Scientist: The target is a bacterial DUF4258 domain-containing protein: MKLITKIRNYIKNGKYEVTEHADKEAQDDDVSISDIKNAILNGEIVKKYTHDPRGTRYKILGKTLDNQDLFVICKFNDIQEVKIITVFIKEEP

The starting nanobody, numbered sequentially along its chain, is: QVQLQESGGGLVQAGGSLRLSCAASGRTFRIRSMGWFRQAPGTEREFVAAITTRLGRTYYADSVKGRFTISIDKAKNTVYLQMNSLKPEDTAVYYCAAGLRARDLDRVHYWGQGTQVTVSS

Colleague: All structures and binding effects here are computed predictions, not laboratory measurements.

Scientist: Is R54S an improvement or a regression over the starting design?

Colleague: A predicted regression, so the start remains the current lead. In CDR2, Arg54 forms salt bridges with target Asp35 and Asp66 and hydrogen bonds with Asp30. The serine mutant cannot be placed reliably, plausibly because it lacks that reach and charge.

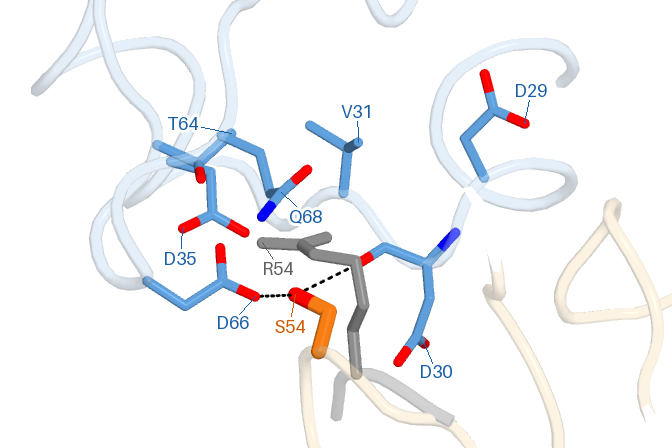
R54S near target Asp30, Asp35 and Asp66, with the old side chain gray, the new one orange and target residues blue. Throughout, dashed lines are the polar contacts of just the one model drawn; the text goes by what most predictions agree on, which may be fewer bonds.

Scientist: How does R30K affect recognition of the target?

Colleague: Predicted recognition is essentially unchanged, and the lead stays. The CDR1 arginine pairs with target Glu91, while lysine finds no lasting partner, so that salt bridge seems dispensable.

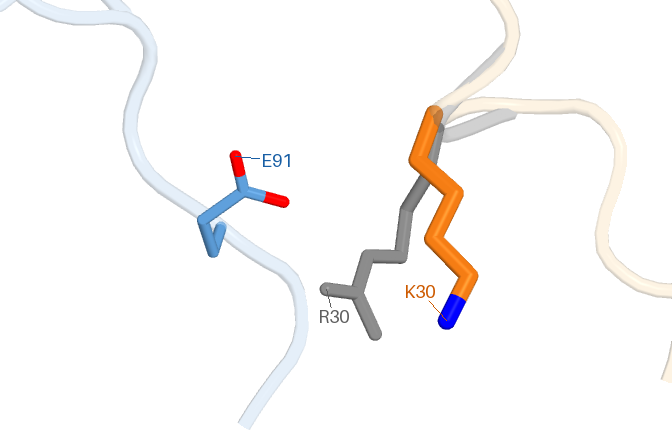
R30K beside target Glu91.

Scientist: Describe how T53R+L100S+A102N binds compared with the current lead.

Colleague: More weakly, in the model. Binder Thr53 and Leu100 only graze the target, whereas Ala102 makes a backbone hydrogen bond with target Asp28 and rests against Asp30. The mutant has no dependable placement, and no single substitution can be blamed.

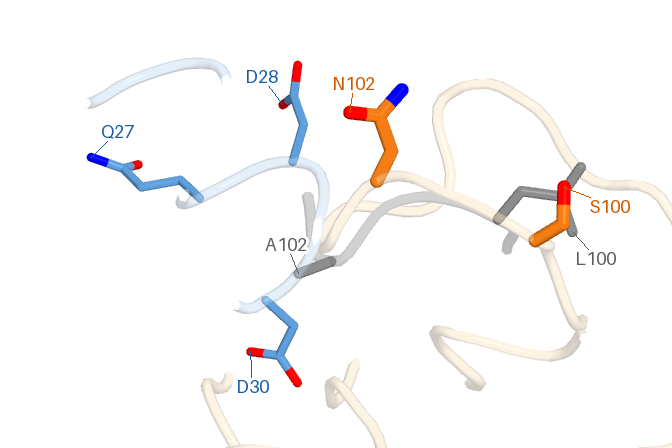
A102N and L100S near target Gln27, Asp28 and Asp30.

Scientist: Is L100R a step forward or back?

Colleague: Neither; it is predicted to perform on par and is not kept. Like leucine, arginine at this CDR3 position only brushes target Asp28, forming no salt bridge despite its charge.

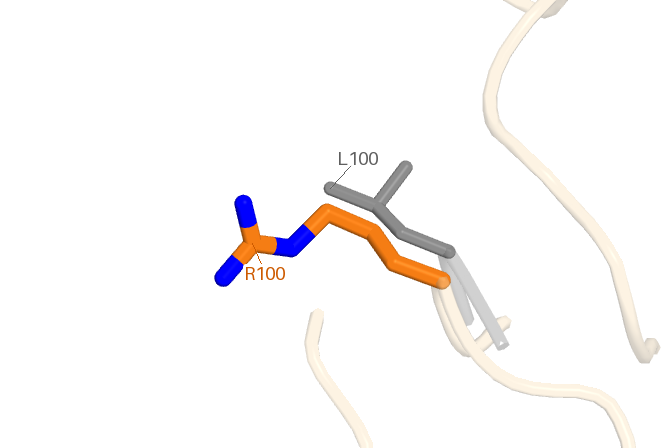
L100R, with no target residue close enough to draw.

Scientist: Help me understand what R57Y does to recognition.

Colleague: Predicted recognition improves greatly, making this the current lead. Arg57 in CDR2 has no stable partner, but tyrosine lies against target Gln27 and Asp30, where its flat ring may fit better. The binder also shifts: its Arg32 trades target Asp29 for a salt bridge with Asp66, its Tyr59 hydrogen-bonds to target Asp28, and CDR1 releases target Glu91 and Glu92. The gain may reflect this whole rearrangement.

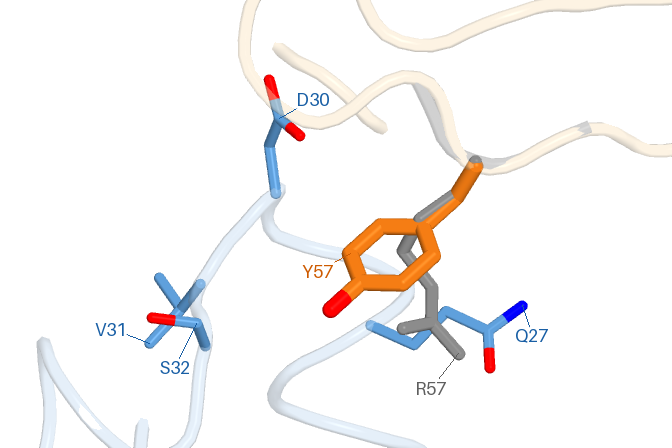
R57Y near target Gln27 and Asp30, with the old binder laid onto the new pose.

Scientist: How does Y59F bind compared with that lead?

Colleague: More tightly, by prediction, and it is carried forward. Binder Tyr59 hydrogen-bonds to target Asp28 and the Gln27 backbone; phenylalanine simply nestles against both residues. Perhaps the hydroxyl's bonds do not repay the cost of shedding water.

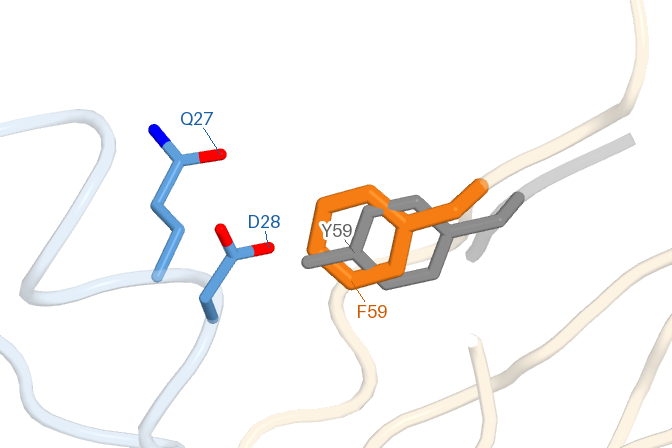
Y59F beside target Gln27 and Asp28.

Scientist: Is R103D an improvement or a regression?

Colleague: A large predicted regression. Arg103 in CDR3 only skims target Asp28 in the current lead, yet with aspartate no convincing complex emerges. Repulsion from this acidic stretch is a likely reason.

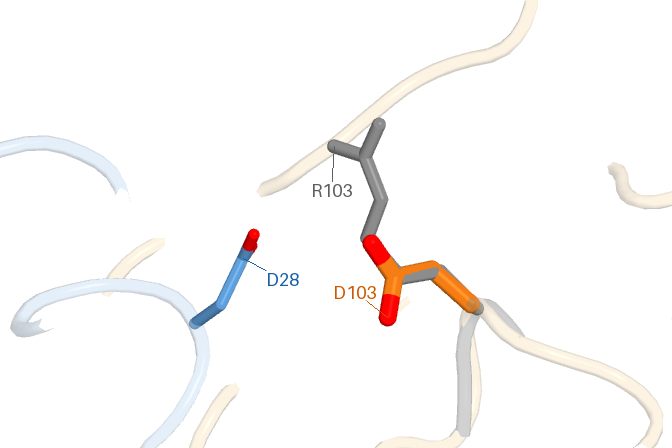
R103D near target Asp28, with the mutant laid onto the earlier design's pose.

Scientist: What does H109P do to recognition?

Colleague: It looks about the same in the model, so His109 stays. Neither residue at this CDR3 position holds onto the target. Other contacts reshuffle and may cancel out: binder Ala102 gains a backbone hydrogen bond with target Asp28, while binder Arg107 loses its salt bridge to target Glu91.

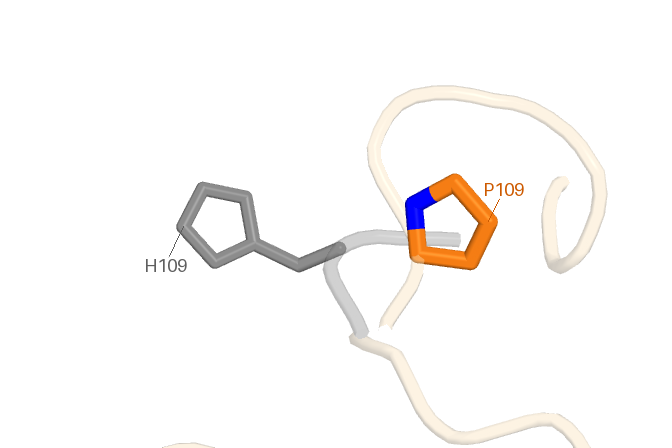
H109P, with no target residue within drawing range.

Scientist: Describe how R54L binds relative to the current lead.

Colleague: It is expected to bind far more weakly. Leucine preserves the hydrogen bond from its backbone to target Asp30, but gives up arginine's salt bridges with Asp35 and Asp66. A hydrophobic side chain appears poorly suited to those carboxylates.

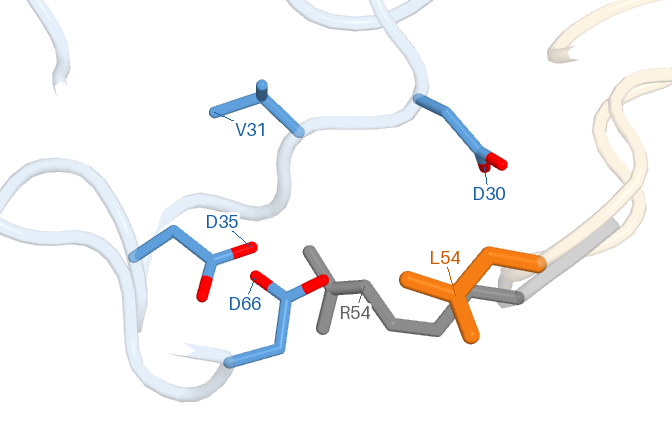
R54L near target Asp30, Asp35 and Asp66.

Scientist: Does H109D come out ahead or behind?

Colleague: Far behind, in the prediction. Aspartate engages the target no more than histidine does, but the binder shifts, and its Arg32 leaves target Asp66 and the Asp30 backbone for Asp29. Since proline is tolerated here, the added negative charge is a likelier cause than losing histidine.

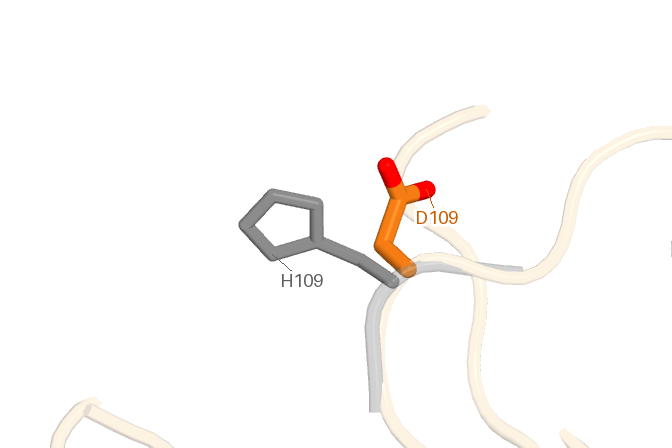
H109D, with the old binder laid onto the new pose and no target residue near enough to draw.

Scientist: How does R32F+T53I+L100R affect recognition?

Colleague: Modelled recognition improves, and all three join the current lead. In CDR1, Phe32 gives up arginine's bonds to target Asp29, Asp30 and Asp66 and leans on Gln68. Binder Arg100 now forms a salt bridge with target Asp29 and hydrogen bonds to its backbone and to Gln68. Binder Ile53, like threonine, hardly meets target Asp30. L100R alone is neutral in the starting design, so its role may depend on its neighbours, but the credit belongs to the set.

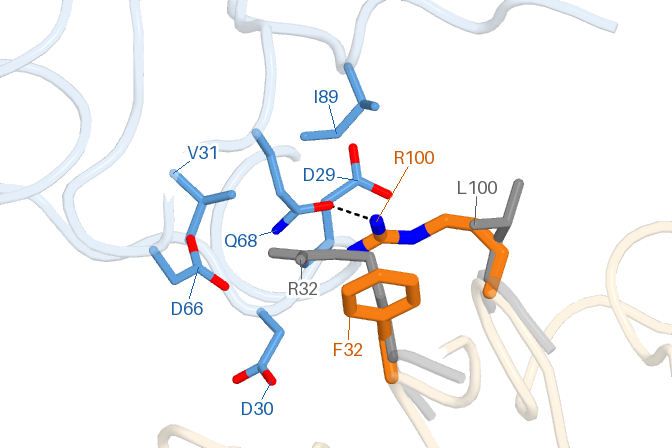
R32F and L100R near target Asp29, Asp30, Asp66 and Gln68.

Scientist: How does L55F bind by comparison?

Colleague: More weakly, the model suggests. Leu55 in CDR2 fits against target Asp30, Val31 and Ser32. Phenylalanine loses the Val31 contact, and binder Arg54 loses its hydrogen bond to the target's Asp30 backbone. Despite new contacts nearby, the ring may suit this spot less well.

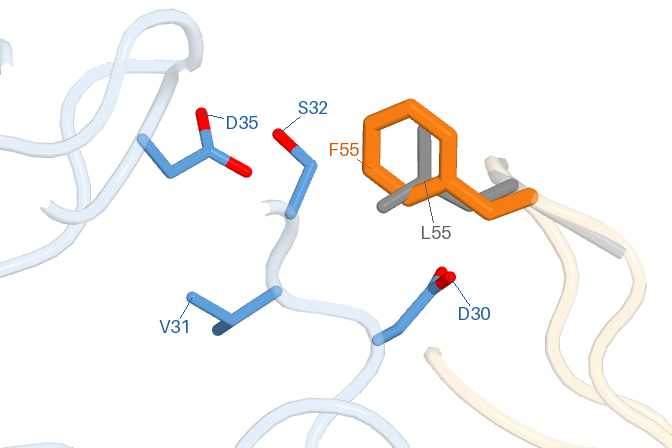
L55F beside target Asp30, Val31 and Ser32.

Scientist: Is R54N a gain or a loss?

Colleague: A large predicted loss, with no trustworthy binding position. Asparagine can hydrogen-bond, but it is short and neutral, so it presumably cannot replace arginine's salt bridges to target Asp35 and Asp66.

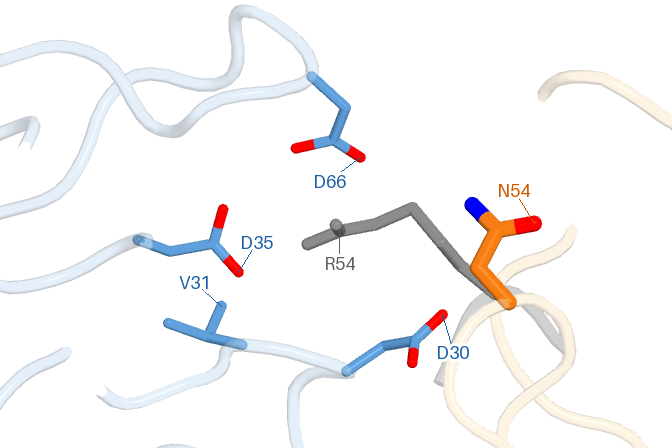
R54N near target Asp30, Asp35 and Asp66, with the mutant laid onto the earlier design's pose.

Scientist: And what is the effect of R54K on recognition?

Colleague: Predicted recognition suffers badly. Lysine keeps the salt bridges to target Asp35 and Asp66 and the hydrogen bonds to Asp30, so the contacts hardly explain the drop. It does lose the close fit against Asp66, and arginine's flat guanidinium group may matter beyond its charge.

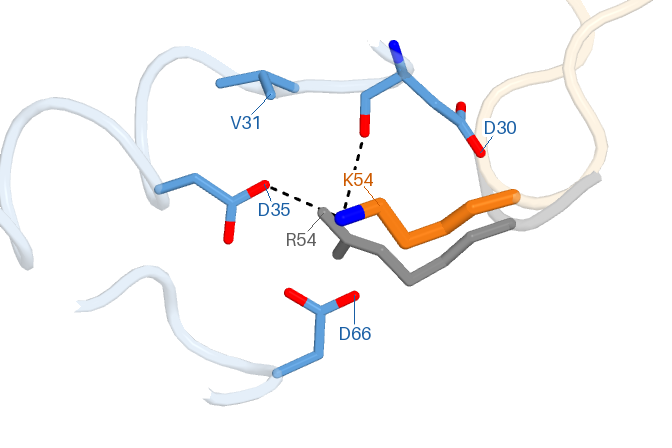
R54K near target Asp30, Asp35 and Asp66.

Scientist: Describe how F32N+L55H+R101I binds compared with the current lead.

Colleague: Far more weakly, by prediction. In CDR3, Ile101 forfeits arginine's salt bridges to target Glu25, Asp28 and Asp29. Binder Asn32 loses contact with target Gln68, while binder His55 keeps leucine's contacts and adds a hydrogen bond to target Asp35. The lost salt bridges are a plausible cause, but the substitutions are not separated.

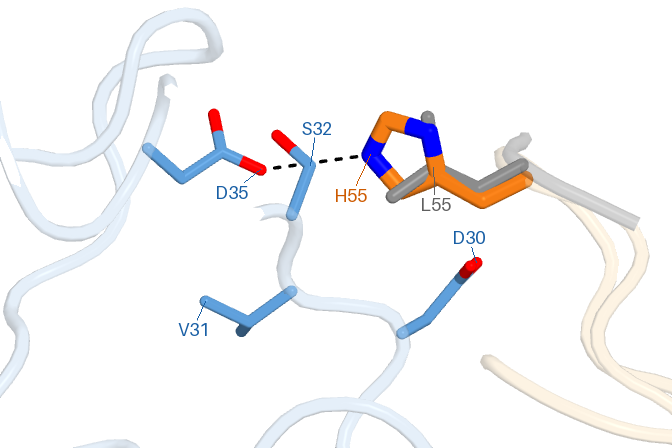
L55H near target Asp30, Val31, Ser32 and Asp35.

Scientist: Is R103L an improvement or a regression?

Colleague: A steep predicted regression. In the current lead, Arg103 forms a salt bridge with target Asp28, whereas leucine makes no sustained contact. Binder Arg100 also lets go of target Asp29, and gains elsewhere apparently fail to compensate. Together with R103D, this suggests that positive charge matters here.

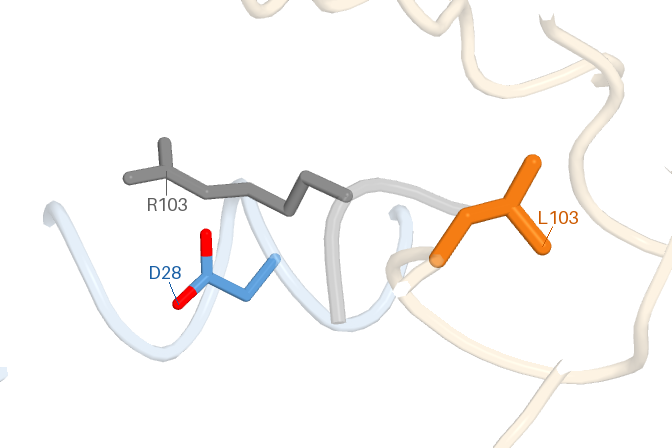
R103L beside target Asp28.

Scientist: Which design is best overall?

Colleague: The one carrying R32F+T53I+R57Y+Y59F+L100R, which has a confidently modelled interface and is predicted to bind far better than the start: QVQLQESGGGLVQAGGSLRLSCAASGRTFRIFSMGWFRQAPGTEREFVAAITIRLGYTFYADSVKGRFTISIDKAKNTVYLQMNSLKPEDTAVYYCAAGRRARDLDRVHYWGQGTQVTVSS

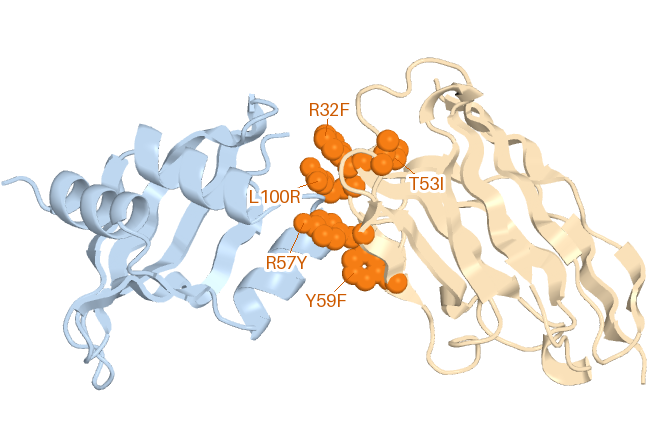
The final complex, with the target pale blue, the binder pale orange and side chains that differ from the start as orange spheres.

Scientist: What does this target want from a binder?

Colleague: The predictions favor arginines facing its acidic surface. Binder Arg54 bridges target Asp35 and Asp66, and serine, leucine, asparagine and even lysine fall short. In CDR3, Arg100, Arg101 and Arg103 together cover target Glu25, Asp28 and Asp29, while binder Arg107 reaches target Glu91.

Around these charges, they favor close-fitting neutral side chains: aromatic rings at binder positions 57 and 59 along target Gln27 and Asp28, and leucine at 55 against target Asp30 to Ser32. Binder Thr52 hydrogen-bonds to target Asp30 and binder Phe32 meets target Gln68, though neither contribution is isolated. They argue against replacing binder Arg54 or Arg103, enlarging Leu55 to phenylalanine, or placing aspartate at 103 or 109, even though 109 lies outside the interface.